User: A tyrosine on a helix of the Escherichia coli FHIPEP family protein sits among the three binding loops of a nanobody. How do the two proteins meet?

Target: MKYPDLLKEILRYITVQRISEVIQRLILERISVRNMRLVMEALALWSPREKDIITLVEHVRGALGRYICHKFSYSGEIKAIVISPEIEDRIRDGVRPTAGGTFLNLDASEAEMILDNFKLALSGINIPIKDIILLGSVDIRRFIKKLIESSYRDLEVLSYGELTENVPVNILKTI

Starting nanobody: EVQLVESGGGVVQPGGSLRLSCVASRIGYRLKTVAWYRQTPGNQRDWLATIFIAGSTIYADSVKGRFTVSRDNAKNTVYLQMNSLRPEDTALYYCRDNSDQYWGQGTLVTVSS

Computed backbone of the complex, before any changes:
Amino acid sequence: MKYPDLLKEILRYITVQRISEVIQRLILERISVRNMRLVMEALALWSPREKDIITLVEHVRGALGRYICHKFSYSGEIKAIVISPEIEDRIRDGVRPTAGGTFLNLDASEAEMILDNFKLALSGINIPIKDIILLGSVDIRRFIKKLIESSYRDLEVLSYGELTENVPVNILKTI
Amino acid sequence: EVQLVESGGGVVQPGGSLRLSCVASRIGYRLKTVAWYRQTPGNQRDWLATIFIAGSTIYADSVKGRFTVSRDNAKNTVYLQMNSLRPEDTALYYCRDNSDQYWGQGTLVTVSS
Repeated sequence: MKYPDLLKEILRYITVQRISEVIQRLILERISVRNMRLVMEALALWSPREKDIITLVEHVRGALGRYICHKFSYSGEIKAIVISPEIEDRIRDGVRPTAGGTFLNLDASEAEMILDNFKLALSGINIPIKDIILLGSVDIRRFIKKLIESSYRDLEVLSYGELTENVPVNILKTI
Repeated sequence: EVQLVESGGGVVQPGGSLRLSCVASRIGYRLKTVAWYRQTPGNQRDWLATIFIAGSTIYADSVKGRFTVSRDNAKNTVYLQMNSLRPEDTALYYCRDNSDQYWGQGTLVTVSS
């Protein structure tokens, strides 16, 4: 990476430690950072306006939308289960701010009801789970992933902000 | 900050048609994945239709066959064509760019019998 002027601009708003944390979070979700120039350009654009590291990661993912759409497409399209506004609002209502950060805290019956909807939608689909994504709003994408990861580790969650005009979306189900 | 702007609302008779438009307030902002909602008295906001950035569409069952969402990327505009309107379609209609979560302020549609 040979971007000393770009790095200097980013460092006016964010530390090296926080840049490293953004990169680590991308890698943990299997998002390649091979195009570091694009990652750093997104950081330069968003770091002056967004101080929350978690939200900053979501913006960087949006800037990587062409790569993300290509990675999660199959047969030239993204095969998606769309999460309804009603289900999103139920998840959003379970998001709790704490001194240590913001996390998802749904009661067990609500979580089970939502997971049963995912199970029902998936049972009617003859496509491997690894070739399907859940599609939801950018503010709750990570919480949707957290909700499903113990039951459906290979089911990826994208946000609307990661979609590009170059890859069509095939809507398999809405839940 | 981007504000979406709806237009095309008004008063129509039952069975009539209207076309709503959705544009962005900021020059240079390209609409991405856009959805239409409506809100009746009592604070219910119902999803109606979505047009994805790549052009696919999905519709709520309540409006399938009567409403069509479309986009004209050259004009950076999303449309909602509403046909066979009924009194129960009377509502404040909103567009939202779901990719970046920007809302419009709404346009009123009144279907009077």

Advisor: All structures and outcomes here are computed, not measured. Numbering runs sequentially along each chain. That tyrosine, target Tyr160, touches binder Thr33 in CDR1, Phe52 in CDR2, and Asn98 and Ser99 in CDR3. CDR2 also covers the target's Leu163–Glu165 loop and strand residues Leu135, Val169 and Ile171. This nanobody is the template until a design betters it.

User: Binder Ser99 rests against target Tyr160 and hydrogen-bonds to its backbone. Is S99E an improvement or a regression?

Advisor: A large predicted regression. No reliable binding pose emerges, perhaps because glutamate is too long for a spot so near the target's backbone.

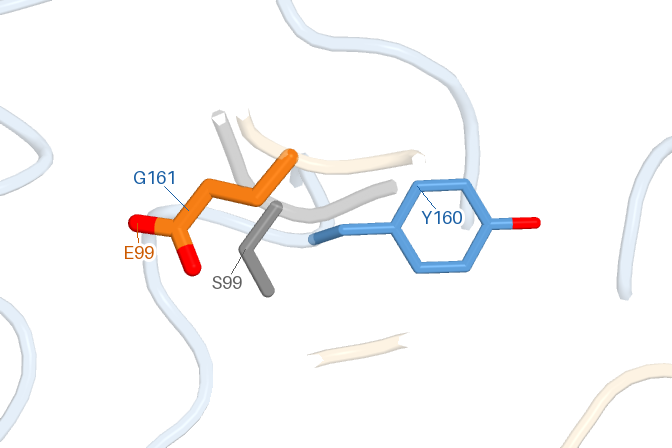
S99E near target Tyr160 and Gly161, with the old side chain gray, the new one orange and target residues blue. In every panel, a dashed line is a polar contact in that particular model; the text counts only contacts that most of the models share.

User: In CDR2, binder Ala54 touches target Glu165. Is A54Y an upgrade?

Advisor: No, a steep predicted downgrade. The nanobody finds no convincing placement, which suggests there is no room for a ring beside this target loop.

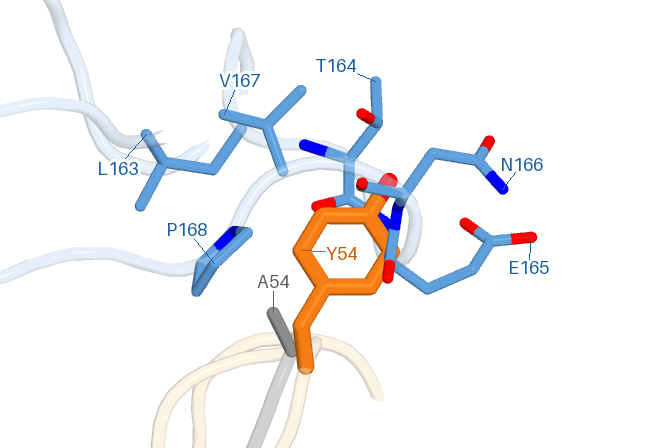
A54Y laid onto the template's pose, beside target Leu163 through Pro168.

User: Binder Phe52 contacts target Leu135, Tyr160, Leu163 and Ile171, and binder Ile58, also in CDR2, meets Ile171. Assume F52W and I58F are introduced. Is binding predicted to drop?

Advisor: Yes, it is predicted to drop sharply, with no dependable pose. Two enlarged side chains may overcrowd this hydrophobic patch, though neither can be blamed alone.

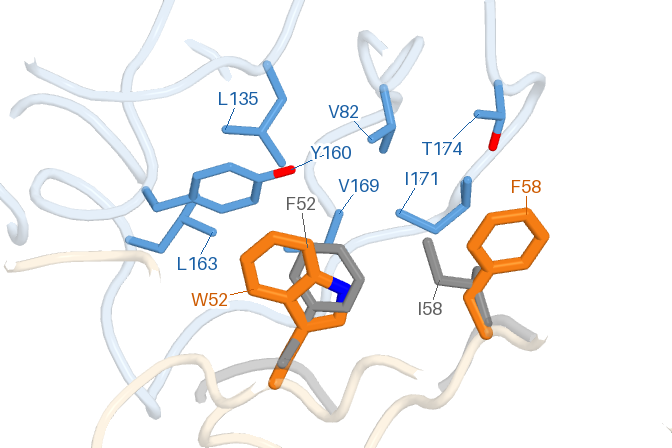
F52W and I58F laid onto the template's pose, near target Leu135, Tyr160, Leu163 and Ile171.

User: Binder Ile53 in CDR2 lies along target Leu163, Thr164 and Glu165. Tell me whether I53Y gains or loses affinity.

Advisor: It loses predicted affinity. Tyr53 touches target Asn166 instead, apparently too large for the old niche. Binder Arg30 gains a hydrogen bond to the target's Thr164 backbone, but binder Ala54 leaves Glu165, and binder Gln101 loses its hydrogen bond to target Asp139.

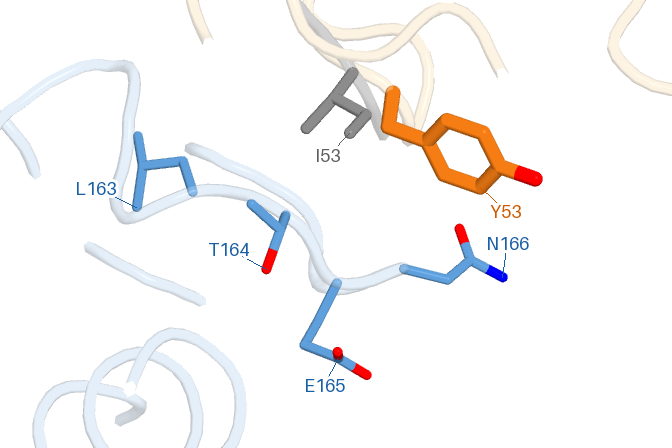
I53Y with target Leu163, Thr164, Glu165 and Asn166.

User: A54T enlarges the binder's alanine against target Glu165. Would you keep it or drop it?

Advisor: Drop it; predicted binding suffers badly. Thr54 still touches Glu165, while binder Tyr37 meets target Pro85 and binder Arg96 comes near target Arg92. The branched side chain may nudge the nanobody, bringing those positive charges together.

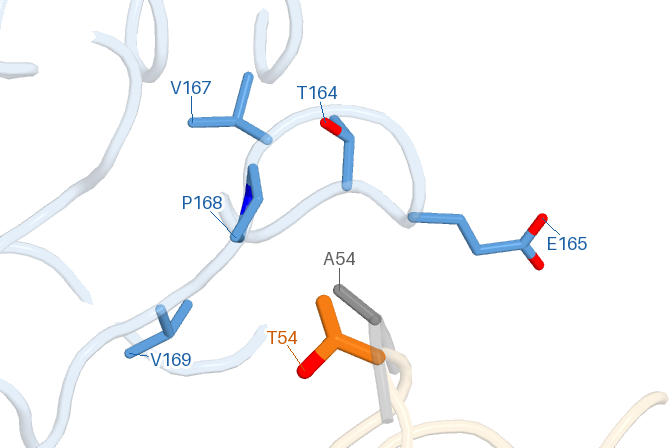
A54T with target Glu165, Pro168 and Val169.

User: Binder Asn98 and Ser99 both lean on target Tyr160, the serine bonding to its backbone. Is binding lost with N98E plus S99G?

Advisor: No, the prediction is a gain, and this design becomes the template. Glu98 stays against Tyr160, while Gly99 gives up the hydrogen bond and only grazes target Val138, Tyr160 and Gly161. Glycine may ease a tight fit, but either substitution could be responsible.

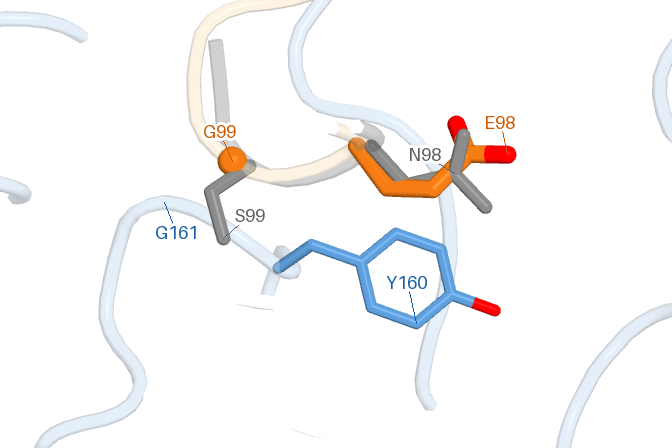
N98E and S99G with target Tyr160 and Gly161.

User: Binder Phe52 now also reaches target Val169, and binder Ile58 touches target Val82 and Ile171. Is F52W with I58L an improvement or a regression?

Advisor: A severe computed regression, without a credible pose. Leucine adds no bulk, so suspicion falls on the tryptophan common to both paired designs, although it is not isolated.

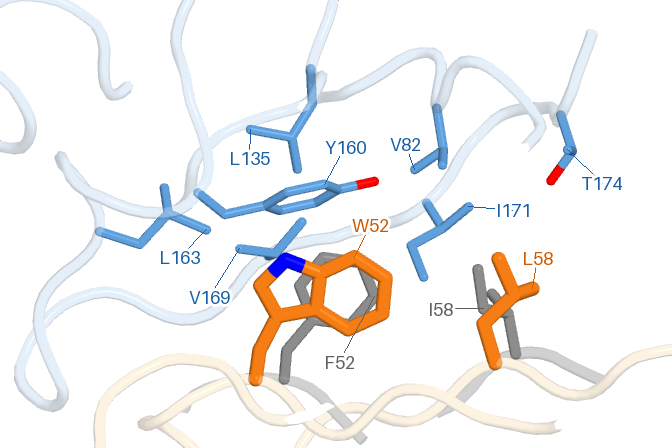
F52W and I58L with target Val82, Leu135, Tyr160 and Ile171.

User: Binder Ser56 in CDR2 hydrogen-bonds to the backbone of target Val169. Is S56N an upgrade?

Advisor: No, a predicted downgrade. Asn56 bonds to the same backbone, so the contacts leave the loss unexplained.

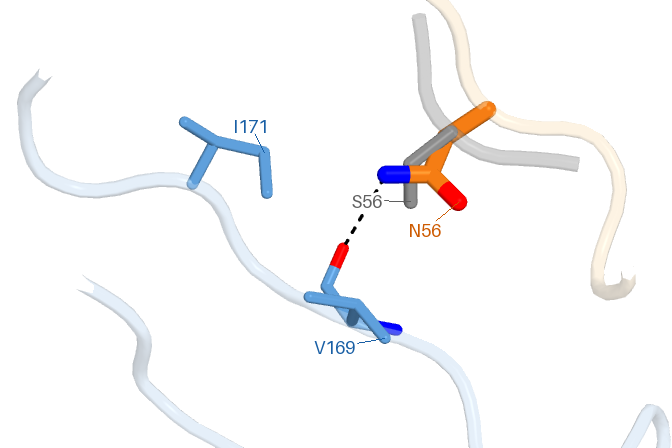
S56N with target Val169 and Ile171.

User: Assume A54D replaces the binder's alanine beside target Glu165. Is binding predicted to drop?

Advisor: Yes, it is predicted to fall a long way. Asp54 moves to target Pro168 and Val169, bonding to the latter's backbone, while binder Phe52 loses Val169. Repulsion from Glu165 may contribute, but size better explains why tyrosine, threonine and aspartate all fare poorly.

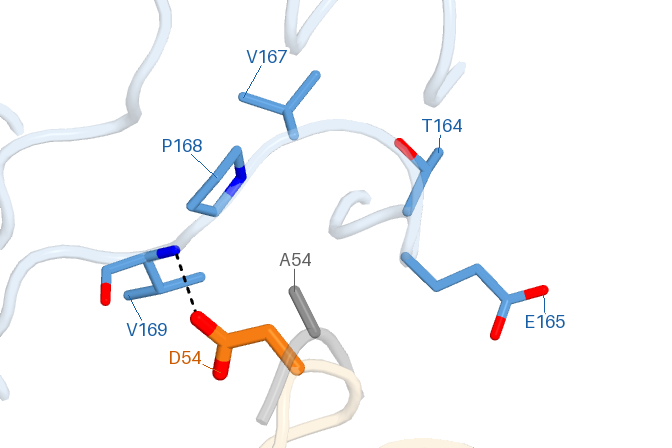
A54D with target Glu165, Pro168 and Val169.

User: Binder Thr33 touches target Tyr160, and binder Ser56 bonds to target Val169. Does T33E with S56F gain or lose affinity?

Advisor: It loses heavily in predicted affinity, and its placement is uncertain. Phenylalanine cannot make serine's side-chain hydrogen bond, and glutamate may crowd Tyr160; either could be the cause.

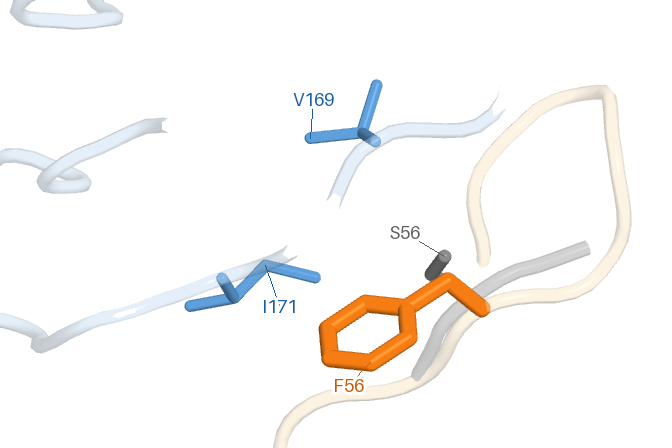
S56F laid onto the template's pose, beside target Val169 and Ile171.

User: I53P puts proline where the binder's isoleucine meets target Leu163, Thr164 and Glu165. Keep it or drop it?

Advisor: Keep it; modelled binding improves, making this the template. Pro53 holds the same neighbours, and its ring may stiffen CDR2 in a suitable shape. Binder Thr33 gains a hydrogen bond to the target's Tyr160 backbone, framework Asn73 bonds to target Glu165, and binder Asp100 meets target Trp46. Binder Gln101 loses its bond to Asp139.

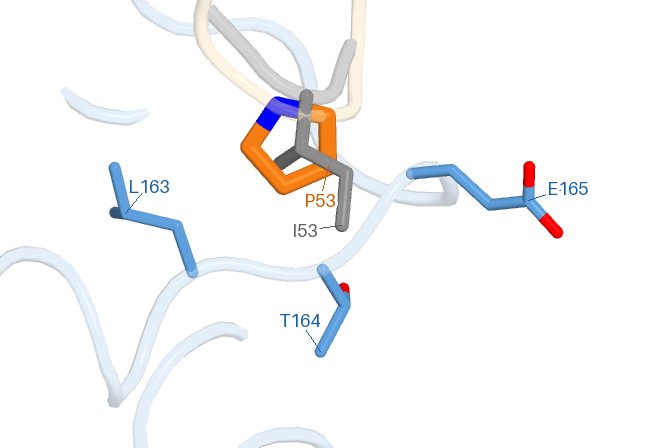
I53P with target Leu163, Thr164 and Glu165.

User: Binder Thr33 now touches and bonds to target Tyr160, while binder Phe52 spans target Val82, Leu135, Tyr160, Leu163, Val169 and Ile171. Is binding lost with T33S plus F52L?

Advisor: No, it is predicted to strengthen, and both substitutions enter the template. Ser33 preserves threonine's contacts. Leu52 releases Val82 and Ile171, but binder Ile58 picks up Val82, and binder Arg30 forms a salt bridge with target Glu165. Smaller side chains may let the loops settle more snugly.

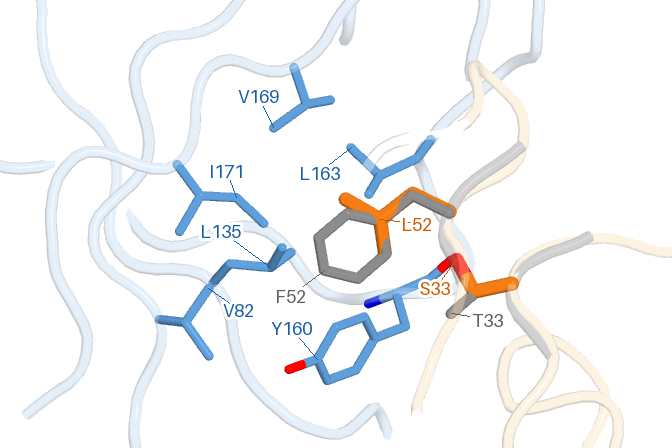
T33S and F52L with target Leu135, Tyr160, Leu163 and Val169.

User: Binder Ser33 bonds to the target's Tyr160 backbone, and Tyr102 in CDR3 to target Arg49. Is S33E with Y102W an improvement or a regression?

Advisor: A major predicted regression, with no trustworthy pose. Both substitutions remove a hydroxyl that may supply those hydrogen bonds, and their effects cannot be separated.

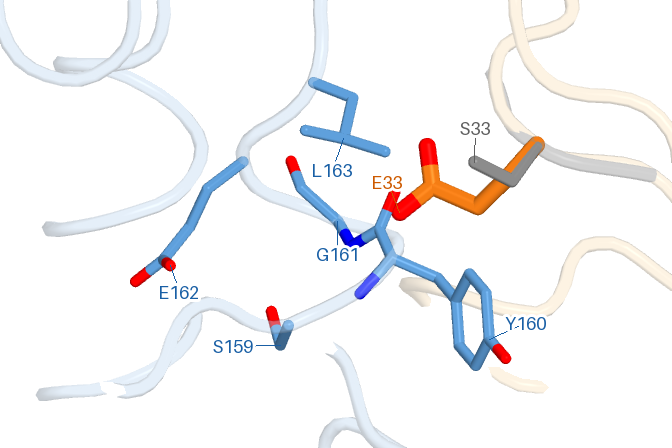
S33E laid onto the template's pose, beside target Ser159 through Leu163.

User: Binder Ser33 sits on target Tyr160, while binder Gly99 brushes target His59, Val138, Tyr160 and Gly161. Is S33Y with G99N an upgrade?

Advisor: No, a large computed downgrade. The complex has no well-defined arrangement, plausibly because both substitutions add bulk around Tyr160.

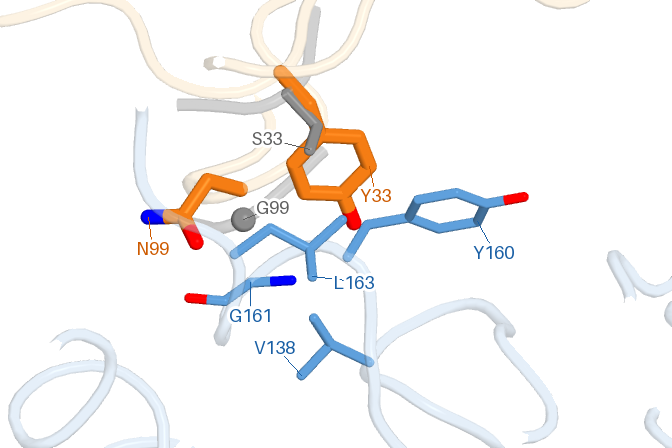
S33Y and G99N with target Val138, Tyr160, Gly161 and Leu163.

User: Binder Lys32 in CDR1 skims target Gly62 and Gly161, and Thr50 in CDR2 rests on target Tyr160. With K32R and T50E, is binding predicted to drop?

Advisor: Yes, it is predicted to drop steeply. The nanobody shifts, and neither new side chain holds a consistent contact. Binder Arg30 loses its salt bridge and Leu52 leaves target Leu135. A charge against the tyrosine ring is a possible cause, though the arginine may contribute.

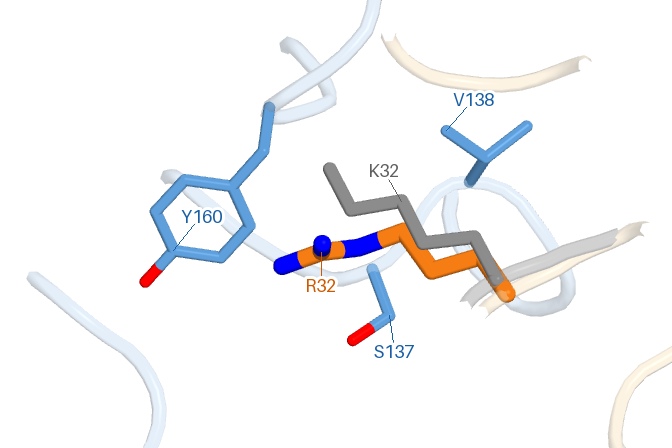
K32R with the template laid onto the new pose, near target Ser137, Val138 and Tyr160.

User: Binder Leu52 contacts target Leu135, Tyr160, Leu163 and Val169. Tell me whether L52F alone gains or loses affinity.

Advisor: It loses predicted affinity. Phe52 adds target Ile171, but binder Ser56 shifts its packing from Ile171 to Val169, binder Ile58 leaves Val82, and the Arg30 salt bridge disappears. This isolates leucine's advantage alongside Ser33: it probably leaves its neighbours room for their own contacts.

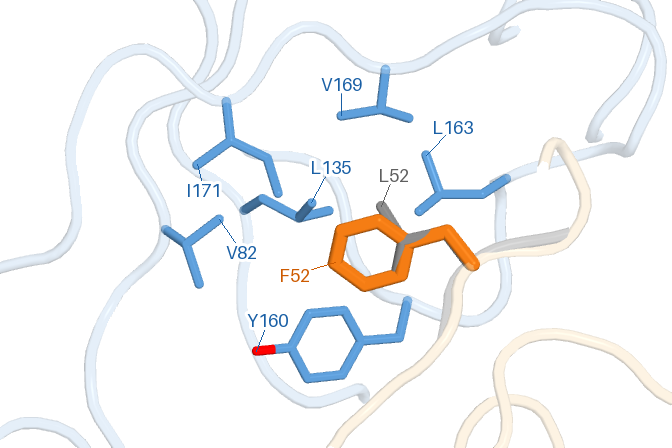
L52F with target Val82, Leu135, Tyr160, Val169 and Ile171.

User: Binder Gly99 has only glancing contact with target His59, Val138, Tyr160 and Gly161. Would you keep or drop G99N alone?

Advisor: Drop it; expected binding suffers greatly. Asn99 presses on Gly161 and binder Gln101 regains its bond to target Asp139, but binder Leu52 loses Leu135 and Ser56 loses Ile171. The added bulk may lever CDR2 off the target's hydrophobic patch.

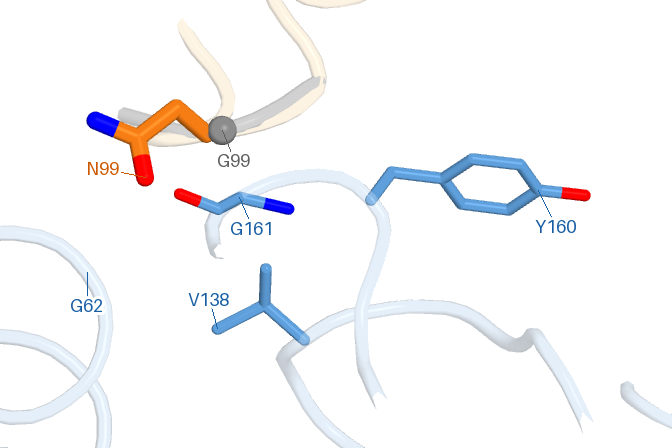
G99N with target Gly62, Val138, Tyr160 and Gly161.

User: Which design comes out best?

Advisor: The template carrying T33S, F52L, I53P, N98E and S99G. It is predicted to bind far better than the start, with a confidently modelled interface.

Its sequence: EVQLVESGGGVVQPGGSLRLSCVASRIGYRLKSVAWYRQTPGNQRDWLATILPAGSTIYADSVKGRFTVSRDNAKNTVYLQMNSLRPEDTALYYCRDEGDQYWGQGTLVTVSS

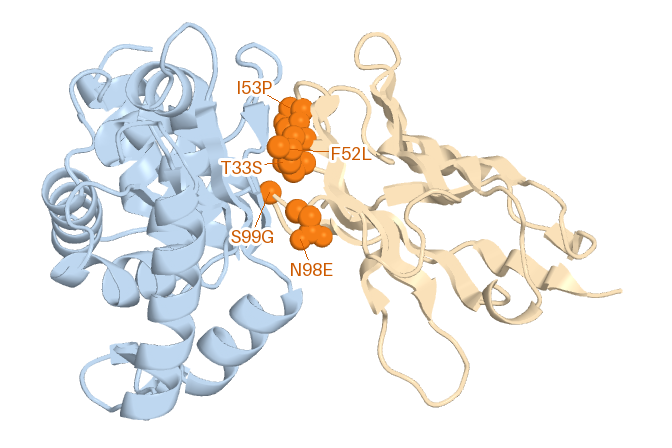
The whole final complex, with the target pale blue, the binder pale orange and side chains that differ from the start as orange spheres.

User: What does this target want from a binder?

Advisor: The predictions favor compact side chains around target Tyr160: binder Ser33 bonding to its backbone, Thr50 against it and Gly99 leaving space. Glutamate is accommodated at binder position 98, though its own benefit, like that of Ser33, is not isolated.

On the target's hydrophobic patch, they favor aliphatic Leu52 and Ile58, with Ser56 bonding to the backbone of target Val169. Along the target's Leu163–Glu165 loop, they favor rigid Pro53 and tiny Ala54, with binder Arg30 and Asn73 as polar partners for Glu165. Binder Trp47, Asp100 and Tyr102 complete the interface at target Pro85, Trp46 and Arg49, respectively.

They disfavor enlarging binder positions 54, 56 and 99, aromatic rings at 52 and 53, and, on evidence from paired substitutions only, bulky or acidic residues at 33 and glutamate at 50. A new local contact is no guarantee of better predicted binding when it costs contacts elsewhere.